How can a small protein cover a surface that is greasy in some places and charged in others? This site on an ester cyclase from a Chloroflexota bacterium combines strands, methionine-rich helices and loops bearing acidic and basic groups. A binder must bury the nonpolar parts without leaving polar groups unpartnered. All structures and outcomes here are model predictions, and experiments might show different effects on binding.

The target sequence is: MSEQENIKIARQYTENLSKHTNDANRTLLADDVRTDASGERQAMNKDQTLMYNERFLSAFPDLHFDVKDIIAQGDHVVTTWVASGTHTKPLSLPGGGSLPATNRKASVPGVTVATIRNNKITHQMITWDQVSFLMQLGLMTEQDLMAMARR

The starting design, a 76-residue minibinder with three helices, is: MRRTRREREEAERRAEELLEVFKLEAENYLRVARSVIKYAEDGAMSDSIAEKTLRKIRETQPGMEAVLERLIEELR

The predicted pose of the binder on its target:
Amino acid sequence: MSEQENIKIARQYTENLSKHTNDANRTLLADDVRTDASGERQAMNKDQTLMYNERFLSAFPDLHFDVKDIIAQGDHVVTTWVASGTHTKPLSLPGGGSLPATNRKASVPGVTVATIRNNKITHQMITWDQVSFLMQLGLMTEQDLMAMARR
Amino acid sequence: MRRTRREREEAERRAEELLEVFKLEAENYLRVARSVIKYAEDGAMSDSIAEKTLRKIRETQPGMEAVLERLIEELR
């Protein structure tokens, strides 16, 4: 598998999110994919990964990923991005329940480290700035974080 | 300021929820960083690309950096 083909897959996956055509990502994920992401307690399987994406896409109808860099080596692809959007619909929470629309804008940086084999993503690790996200939505104040840090 | 029993219980639940967010973020951050280090150790990723990746991962945490900067300011 060439590194250039792997870059194309990682780019397409991210573009499908910005275009809100997340169903197309089903074909880019291996059937046994494992996804680790900020805020999730356990690795997600394929259906859970697609649902994870849909949580944010449905809550932020204007969600867009600005890809800053893509680096490939062997089976691994590192995508650096900034995700931005406006929180105008309810956001489903991983423990259940939902967060009503705040109507606030958010823009947060993130990195995806993906493993791609046979033109399918077999593993991806997503780290992004959840603290800034919650603060931008008004759901966490700087004082809340400092009080928490001092415990 | 006086707080009711209900208000105090609600504040405690909020603090626990926020602490859980922090723990999950830190655990995922460490997991991703550790995996990148292992890729370099196994020769699947060059030291140069691993270093660049780790620096980018660090850049995903300006919210936590802001907390630290605030604590530093309070020491002055």

Each candidate is made from the incumbent, the best design so far, and compared with it. Residues belong to the binder unless marked as the target's.

What follows from L18->M, E20->Y and T53->W, where L18 rests against target M140, D144 and M148, E20 pairs with target R41, and T53 meets target V78? Computed binding goes down sharply, and the candidate cannot be placed reliably. Tryptophan may be too bulky against the strands, though any of the substitutions could be responsible.

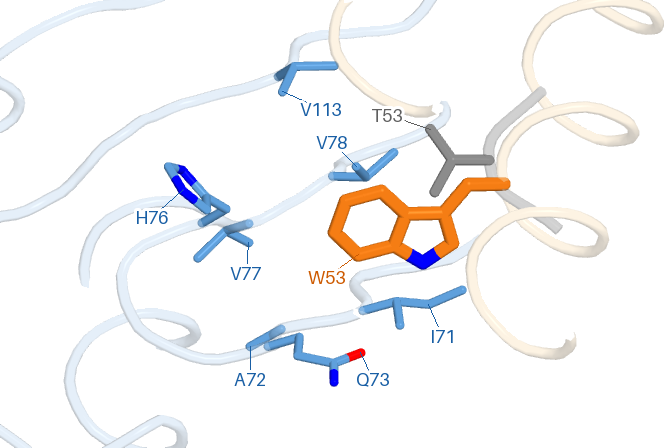
T53->W is shown near target I71, H76 and V78, with the old side chain gray, the new one orange and target residues blue. Each close-up shows one of several predicted models, with close polar atoms joined by dashes; the text goes by what most predictions agree on, which may be fewer bonds.

What about S46->T, at a loop serine hydrogen-bonded to target Q73, with P62->H, at a proline touching target P109 and D129? The modelled interface deteriorates badly, leaving no trustworthy placement. Added branching in the loop or a bulky ring at the start of helix 3 might disturb the fit.

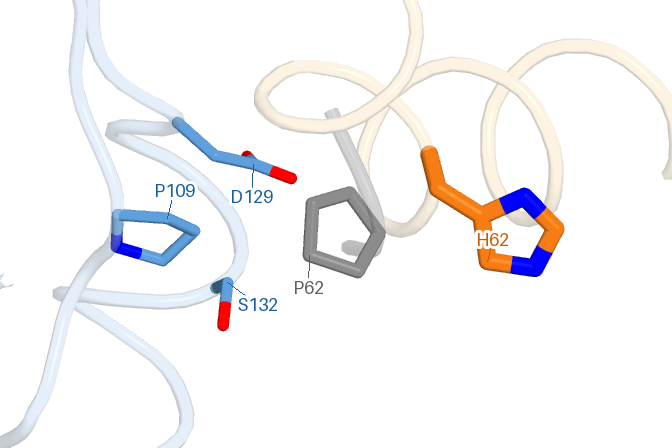
P62->H is shown with target P109, D129 and S132.

Q61 grazes target T127 to D129, M64 grazes target V131, and E74 touches target M146 and pairs with target R150; what do Q61->N, M64->L and E74->N do? Predicted binding is stronger, and this candidate becomes the incumbent. N61 hydrogen-bonds to target T127, L64 has no lasting contact, and N74 gives up the salt bridge. Nearby contacts rearrange, and K56 pairs with target D69. The shorter amide at 61 may suit the threonine hydroxyl, but its contribution is not isolated.

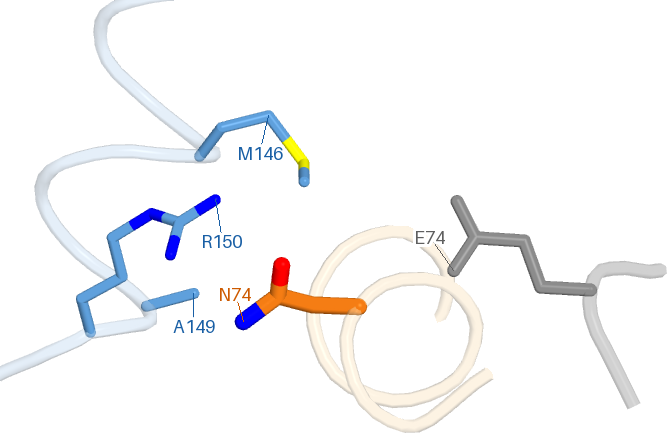
E74->N is shown with target M146, A149 and R150, the old binder superimposed on the new pose.

How do E20->K, E25->D and K52->F fare, when E20 pairs with target R41, E25 hydrogen-bonds to the backbone of target Q130 and V131 near acidic target D129, and K52 skims target I71? Computed binding is essentially unchanged, so the incumbent stays. K20 loses its partner, D25 still bonds to target Q130, and F52 covers target D69, I71 and T80. New packing may offset the lost salt bridges, which include that of K56.

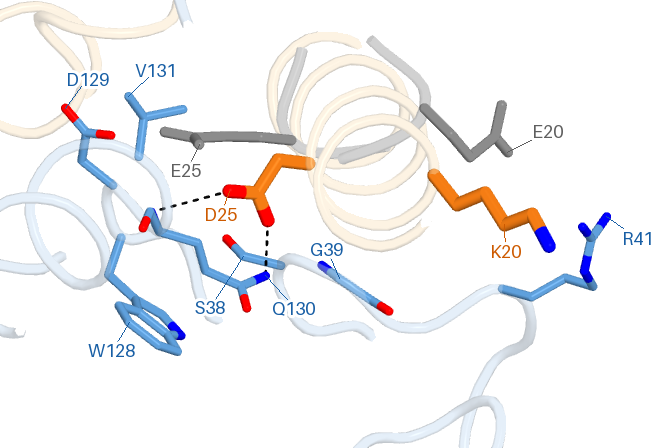
E25->D and E20->K are shown with target R41, D129, Q130 and V131.

What if E25->R reverses that backbone-binding charge beside target D129, while L71->V shortens a leucine touching target A149? Predicted binding is much weaker, with no dependable pose. Although a positive charge looks attractive here, arginine cannot accept hydrogen bonds from backbone NH groups as a carboxylate can. Valine's poorer fit in helices may also matter.

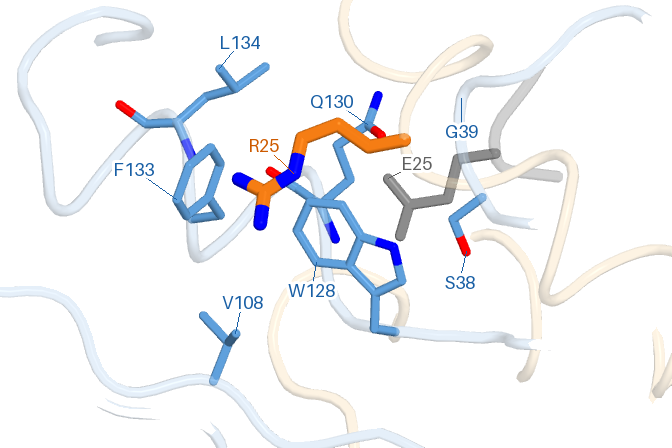
E25->R is superimposed on the earlier pose, with target S38, W128 and Q130.

What comes of R14->S, E16->Q and E20->D, when R14 bonds to target D144 and the backbone of target L139, E16 pairs with target R151, and E20 with target R41? Computed binding drops steeply. None of the new residues keeps a regular contact. Shorter reach and lost charge probably loosen this stretch of helix 1, even though losing the R41 pair was tolerated earlier.

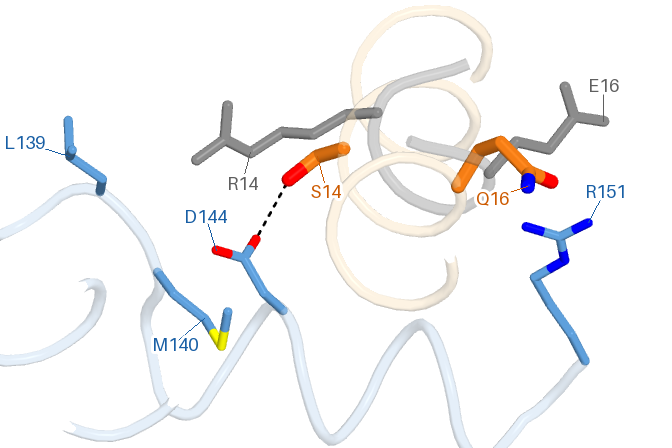
R14->S and E16->Q are shown with target L139, D144 and R151.

What happens with E16->K and E25->K, replacing the acids that meet target R151 and the backbone of target Q130 and V131? The modelled interface deteriorates severely, and its geometry is uncertain. K16 could repel target R151, while K25, like arginine, lacks the acceptor oxygens that glutamate and aspartate share.

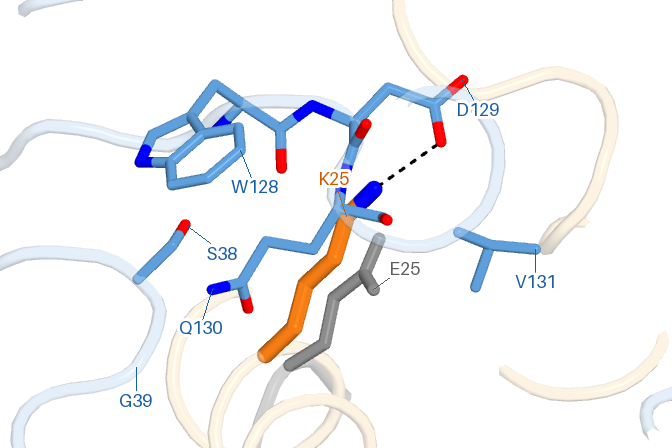
E25->K is shown with target D129, Q130 and V131.

Consider L19, against target M148, F22, lightly touching target V131 and M148, and M45, against target H76: what do L19->I, F22->L and M45->D bring? Predicted binding is far weaker, and no convincing arrangement emerges. Aspartate puts a charge where a nonpolar chain lay, and the other substitutions may reshape the surface facing target M148.

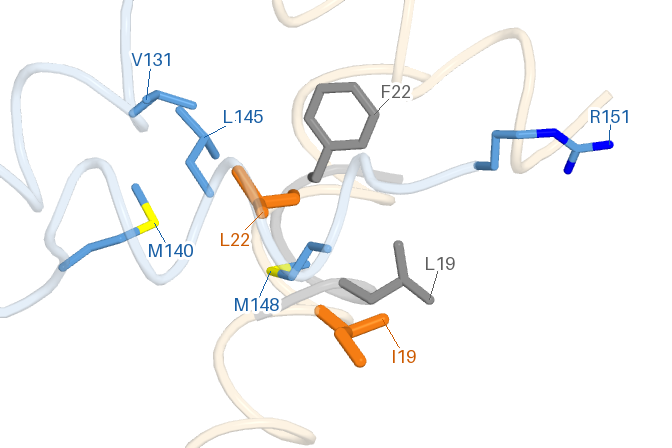
F22->L and L19->I are shown with target V131, L145 and M148.

Where do E16->L and L24->F lead, given that E16 pairs with target R151 and L24 lies against target G39 and R41? Computed binding goes down a long way. L16 makes no persistent contact. F24 keeps the same neighbors, but the binder shifts, separating L18 from target M140 and D144 and R14 from target L139. The larger ring may be levering helix 1 out of place.

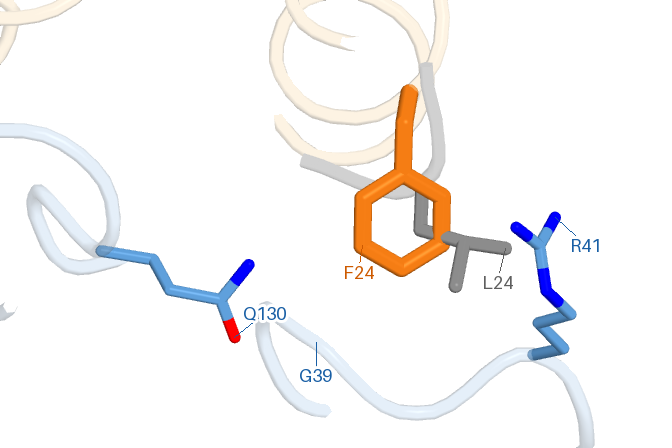
L24->F is shown with target G39, R41 and Q130.

What is the effect of A33->S, at a residue without regular target contact, and A44->E, at a loop alanine just brushing target Q73 and H76? The modelled interface improves, and both substitutions enter the incumbent. S33 remains out of contact, while E44 hydrogen-bonds to target H76. Glutamate's reach offers a plausible explanation, although an indirect effect of serine cannot be excluded.

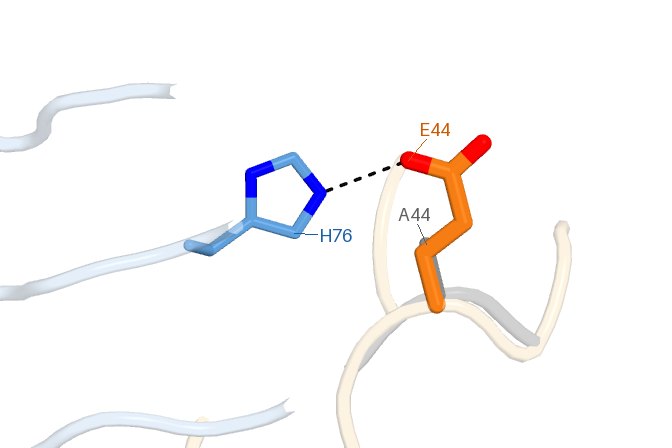
A44->E is shown with target H76.

V21 skims target Q130 and L134, Y39 lies against target H76 and M125, and K52 touches target I71; what changes with V21->I, Y39->F and K52->R? Predicted binding holds level, and the incumbent is retained. I21 sits more snugly, F39 keeps its neighbors, and R52 pairs with target D69. The tyrosine hydroxyl appears dispensable, and the added contacts bring no net benefit.

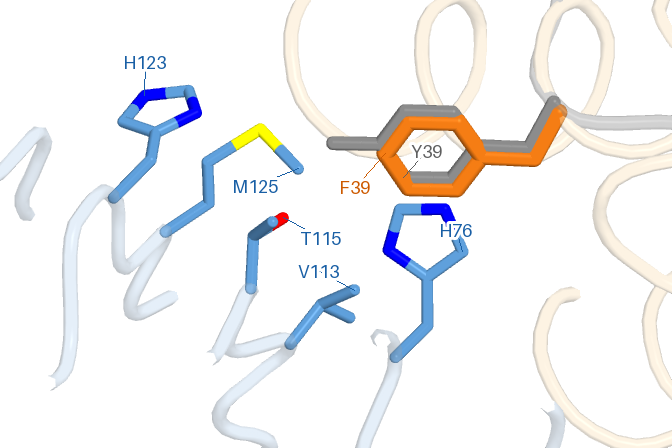
Y39->F is shown with target H76, H123 and M125.

How does the design respond to E12->R, away from the interface, L24->Q, against target G39 and R41, and V67->I, against target V131 and L145? Computed binding falls heavily. R12 finds no partner, Q24 only grazes the target loop, and I67 loses target V131. Together with the phenylalanine result, this suggests that position 24 suits a medium nonpolar side chain, though neither test isolates it.

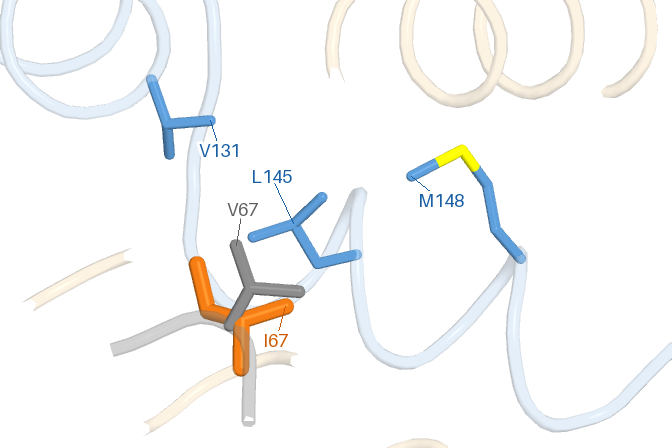
V67->I is shown with target V131, L145 and M148.

What do R14->N, P62->L and N74->E do at residues that respectively pair with target D144, touch target D129 and touch target A149? The modelled interface is about as good as before, so the incumbent stands. N14 hydrogen-bonds to target D144, L62 makes only slight contact, and E74 meets target M146 and A149. A neutral hydrogen bond may be enough at position 14.

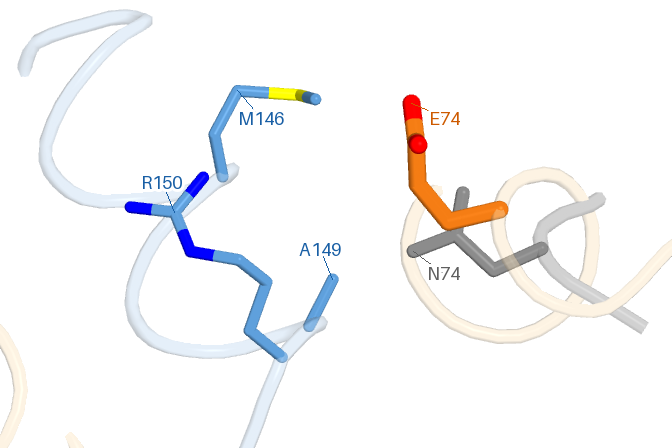
N74->E is shown with target M146, A149 and R150.

And R14->M, Y39->R and K56->L, which replace the partners of target D144, of target H76 and M125, and of target D69? Predicted binding is very much weaker. M14 loses target D144, and L56 meets target T80. R39 hydrogen-bonds to target T115 and H123 but leaves target M125, while N28 and V32 lose strand contacts. The new bonds apparently cannot repay these losses.

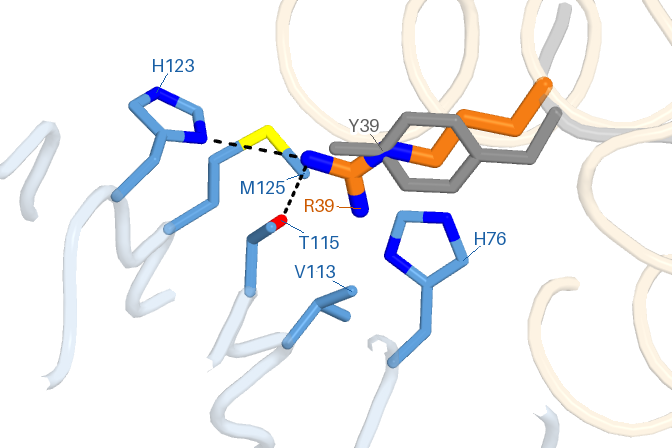
Y39->R is shown with target H76, T115, H123 and M125.

What results from Y39->W, beside target H76 and M125, with E44->Q, at the acid hydrogen-bonded to target H76? Computed binding goes down. W39 keeps its neighbors and adds target V113, and Q44 retains the hydrogen bond. The contacts do not explain the decline, though ring size or lost charge might.

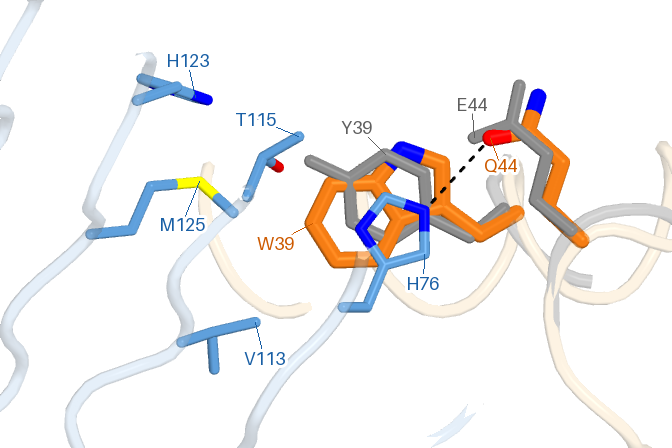
Y39->W and E44->Q are shown with target H76, V113 and M125.

E20 pairs with target R41, Y29 brushes target T127, and M45 touches target H76; how do E20->W, Y29->R and M45->Y turn out? The modelled interface deteriorates drastically, with no reliable binding geometry. Large rings may crowd positions 20 and 45, or arginine may disrupt packing around 29.

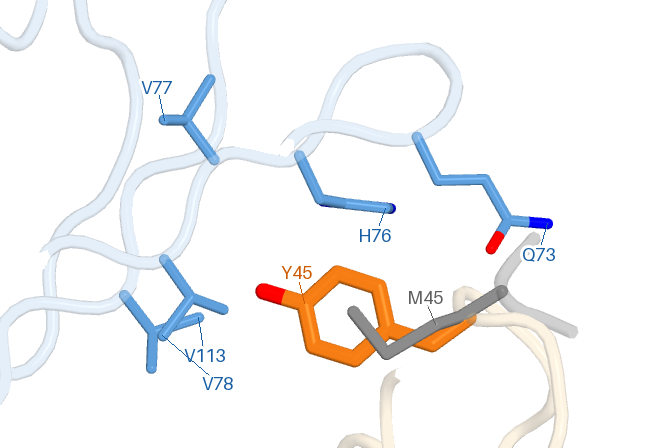
M45->Y is shown with target Q73, H76 and V78.

What about K56->H, N61->R and R70->L, where K56 pairs with target D69, N61 now only skims target T127 to D129, and R70 pairs with target E142 and touches target L145? Predicted binding is weaker. R61 hydrogen-bonds to target T127 and the backbone of target W128, but H56 trades its salt bridge for contact with target T80, and L70 scarcely reaches the target. The lost charge pairs may outweigh the new bonds.

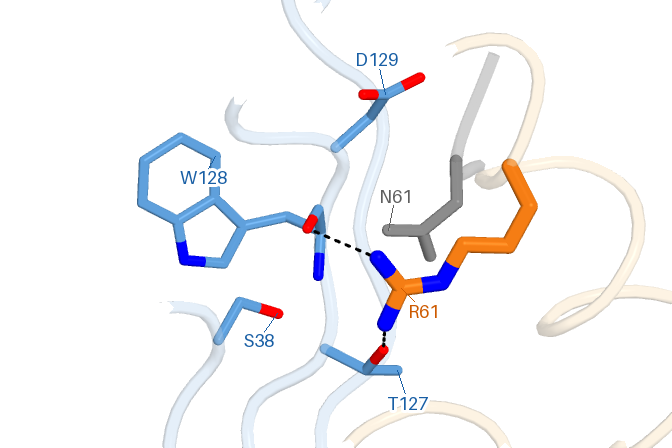
N61->R is shown with target T127, W128 and D129.

R31 rests against target D36, M45 against target H76, and T60 against target P109, G110 and V111; what follows from R31->K, M45->L and T60->A? Computed binding goes up, and the substitutions are carried forward. K31 forms a salt bridge with target D36, and L45 adds contact with target Q73, although S46 loses a hydrogen bond there. A60 leaves target V111 but makes a backbone hydrogen bond with target D129, perhaps because a smaller side chain allows closer approach. No single substitution can be credited.

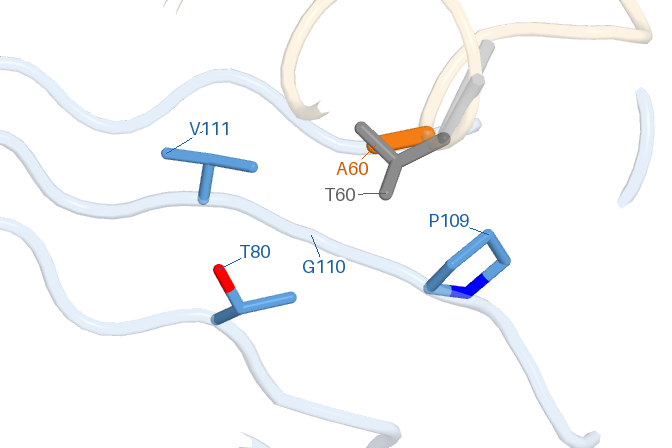
T60->A is shown with target P109, G110 and V111.

This last incumbent is the best design overall, with a confidently modelled interface and much stronger predicted binding than the start. It carries R31->K, A33->S, A44->E, M45->L, T60->A, Q61->N, M64->L and E74->N.

Its sequence is: MRRTRREREEAERRAEELLEVFKLEAENYLKVSRSVIKYAEDGELSDSIAEKTLRKIREANPGLEAVLERLIENLR

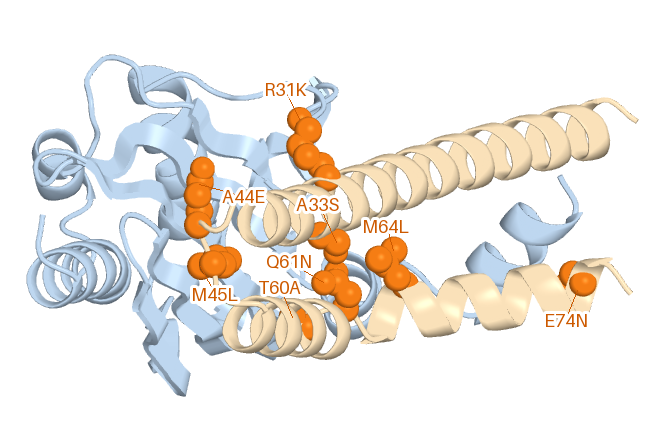
The final complex shows the target in pale blue, the binder in pale orange and the side chains that differ from the start as orange spheres.

What does this target want? The predictions favor nonpolar cover from L18 and L19 around target M148, L24 at target G39 and R41, V32 and a tyrosine or phenylalanine at 39 over target M125, and V67 at target V131 and L145. Across the strands, I49, T53 and I57 meet target I71, V78 and V111, with leucine at 45 and alanine at 60 alongside.

The favored polar groups are a hydrogen-bond donor at 14 for target D144, an acid at 25 for the target backbone around Q130, and asparagines at 28 and 61 for target S38 and T127. K31, E44 and R70 partner target D36, H76 and E142.

The predictions argue against positive charge at 25, large rings at 20, 24, 45 and 53, arginine or tryptophan at 39, and stripping several salt bridges from helix 1 at once. Because every candidate combines substitutions, these preferences remain inferences about individual positions.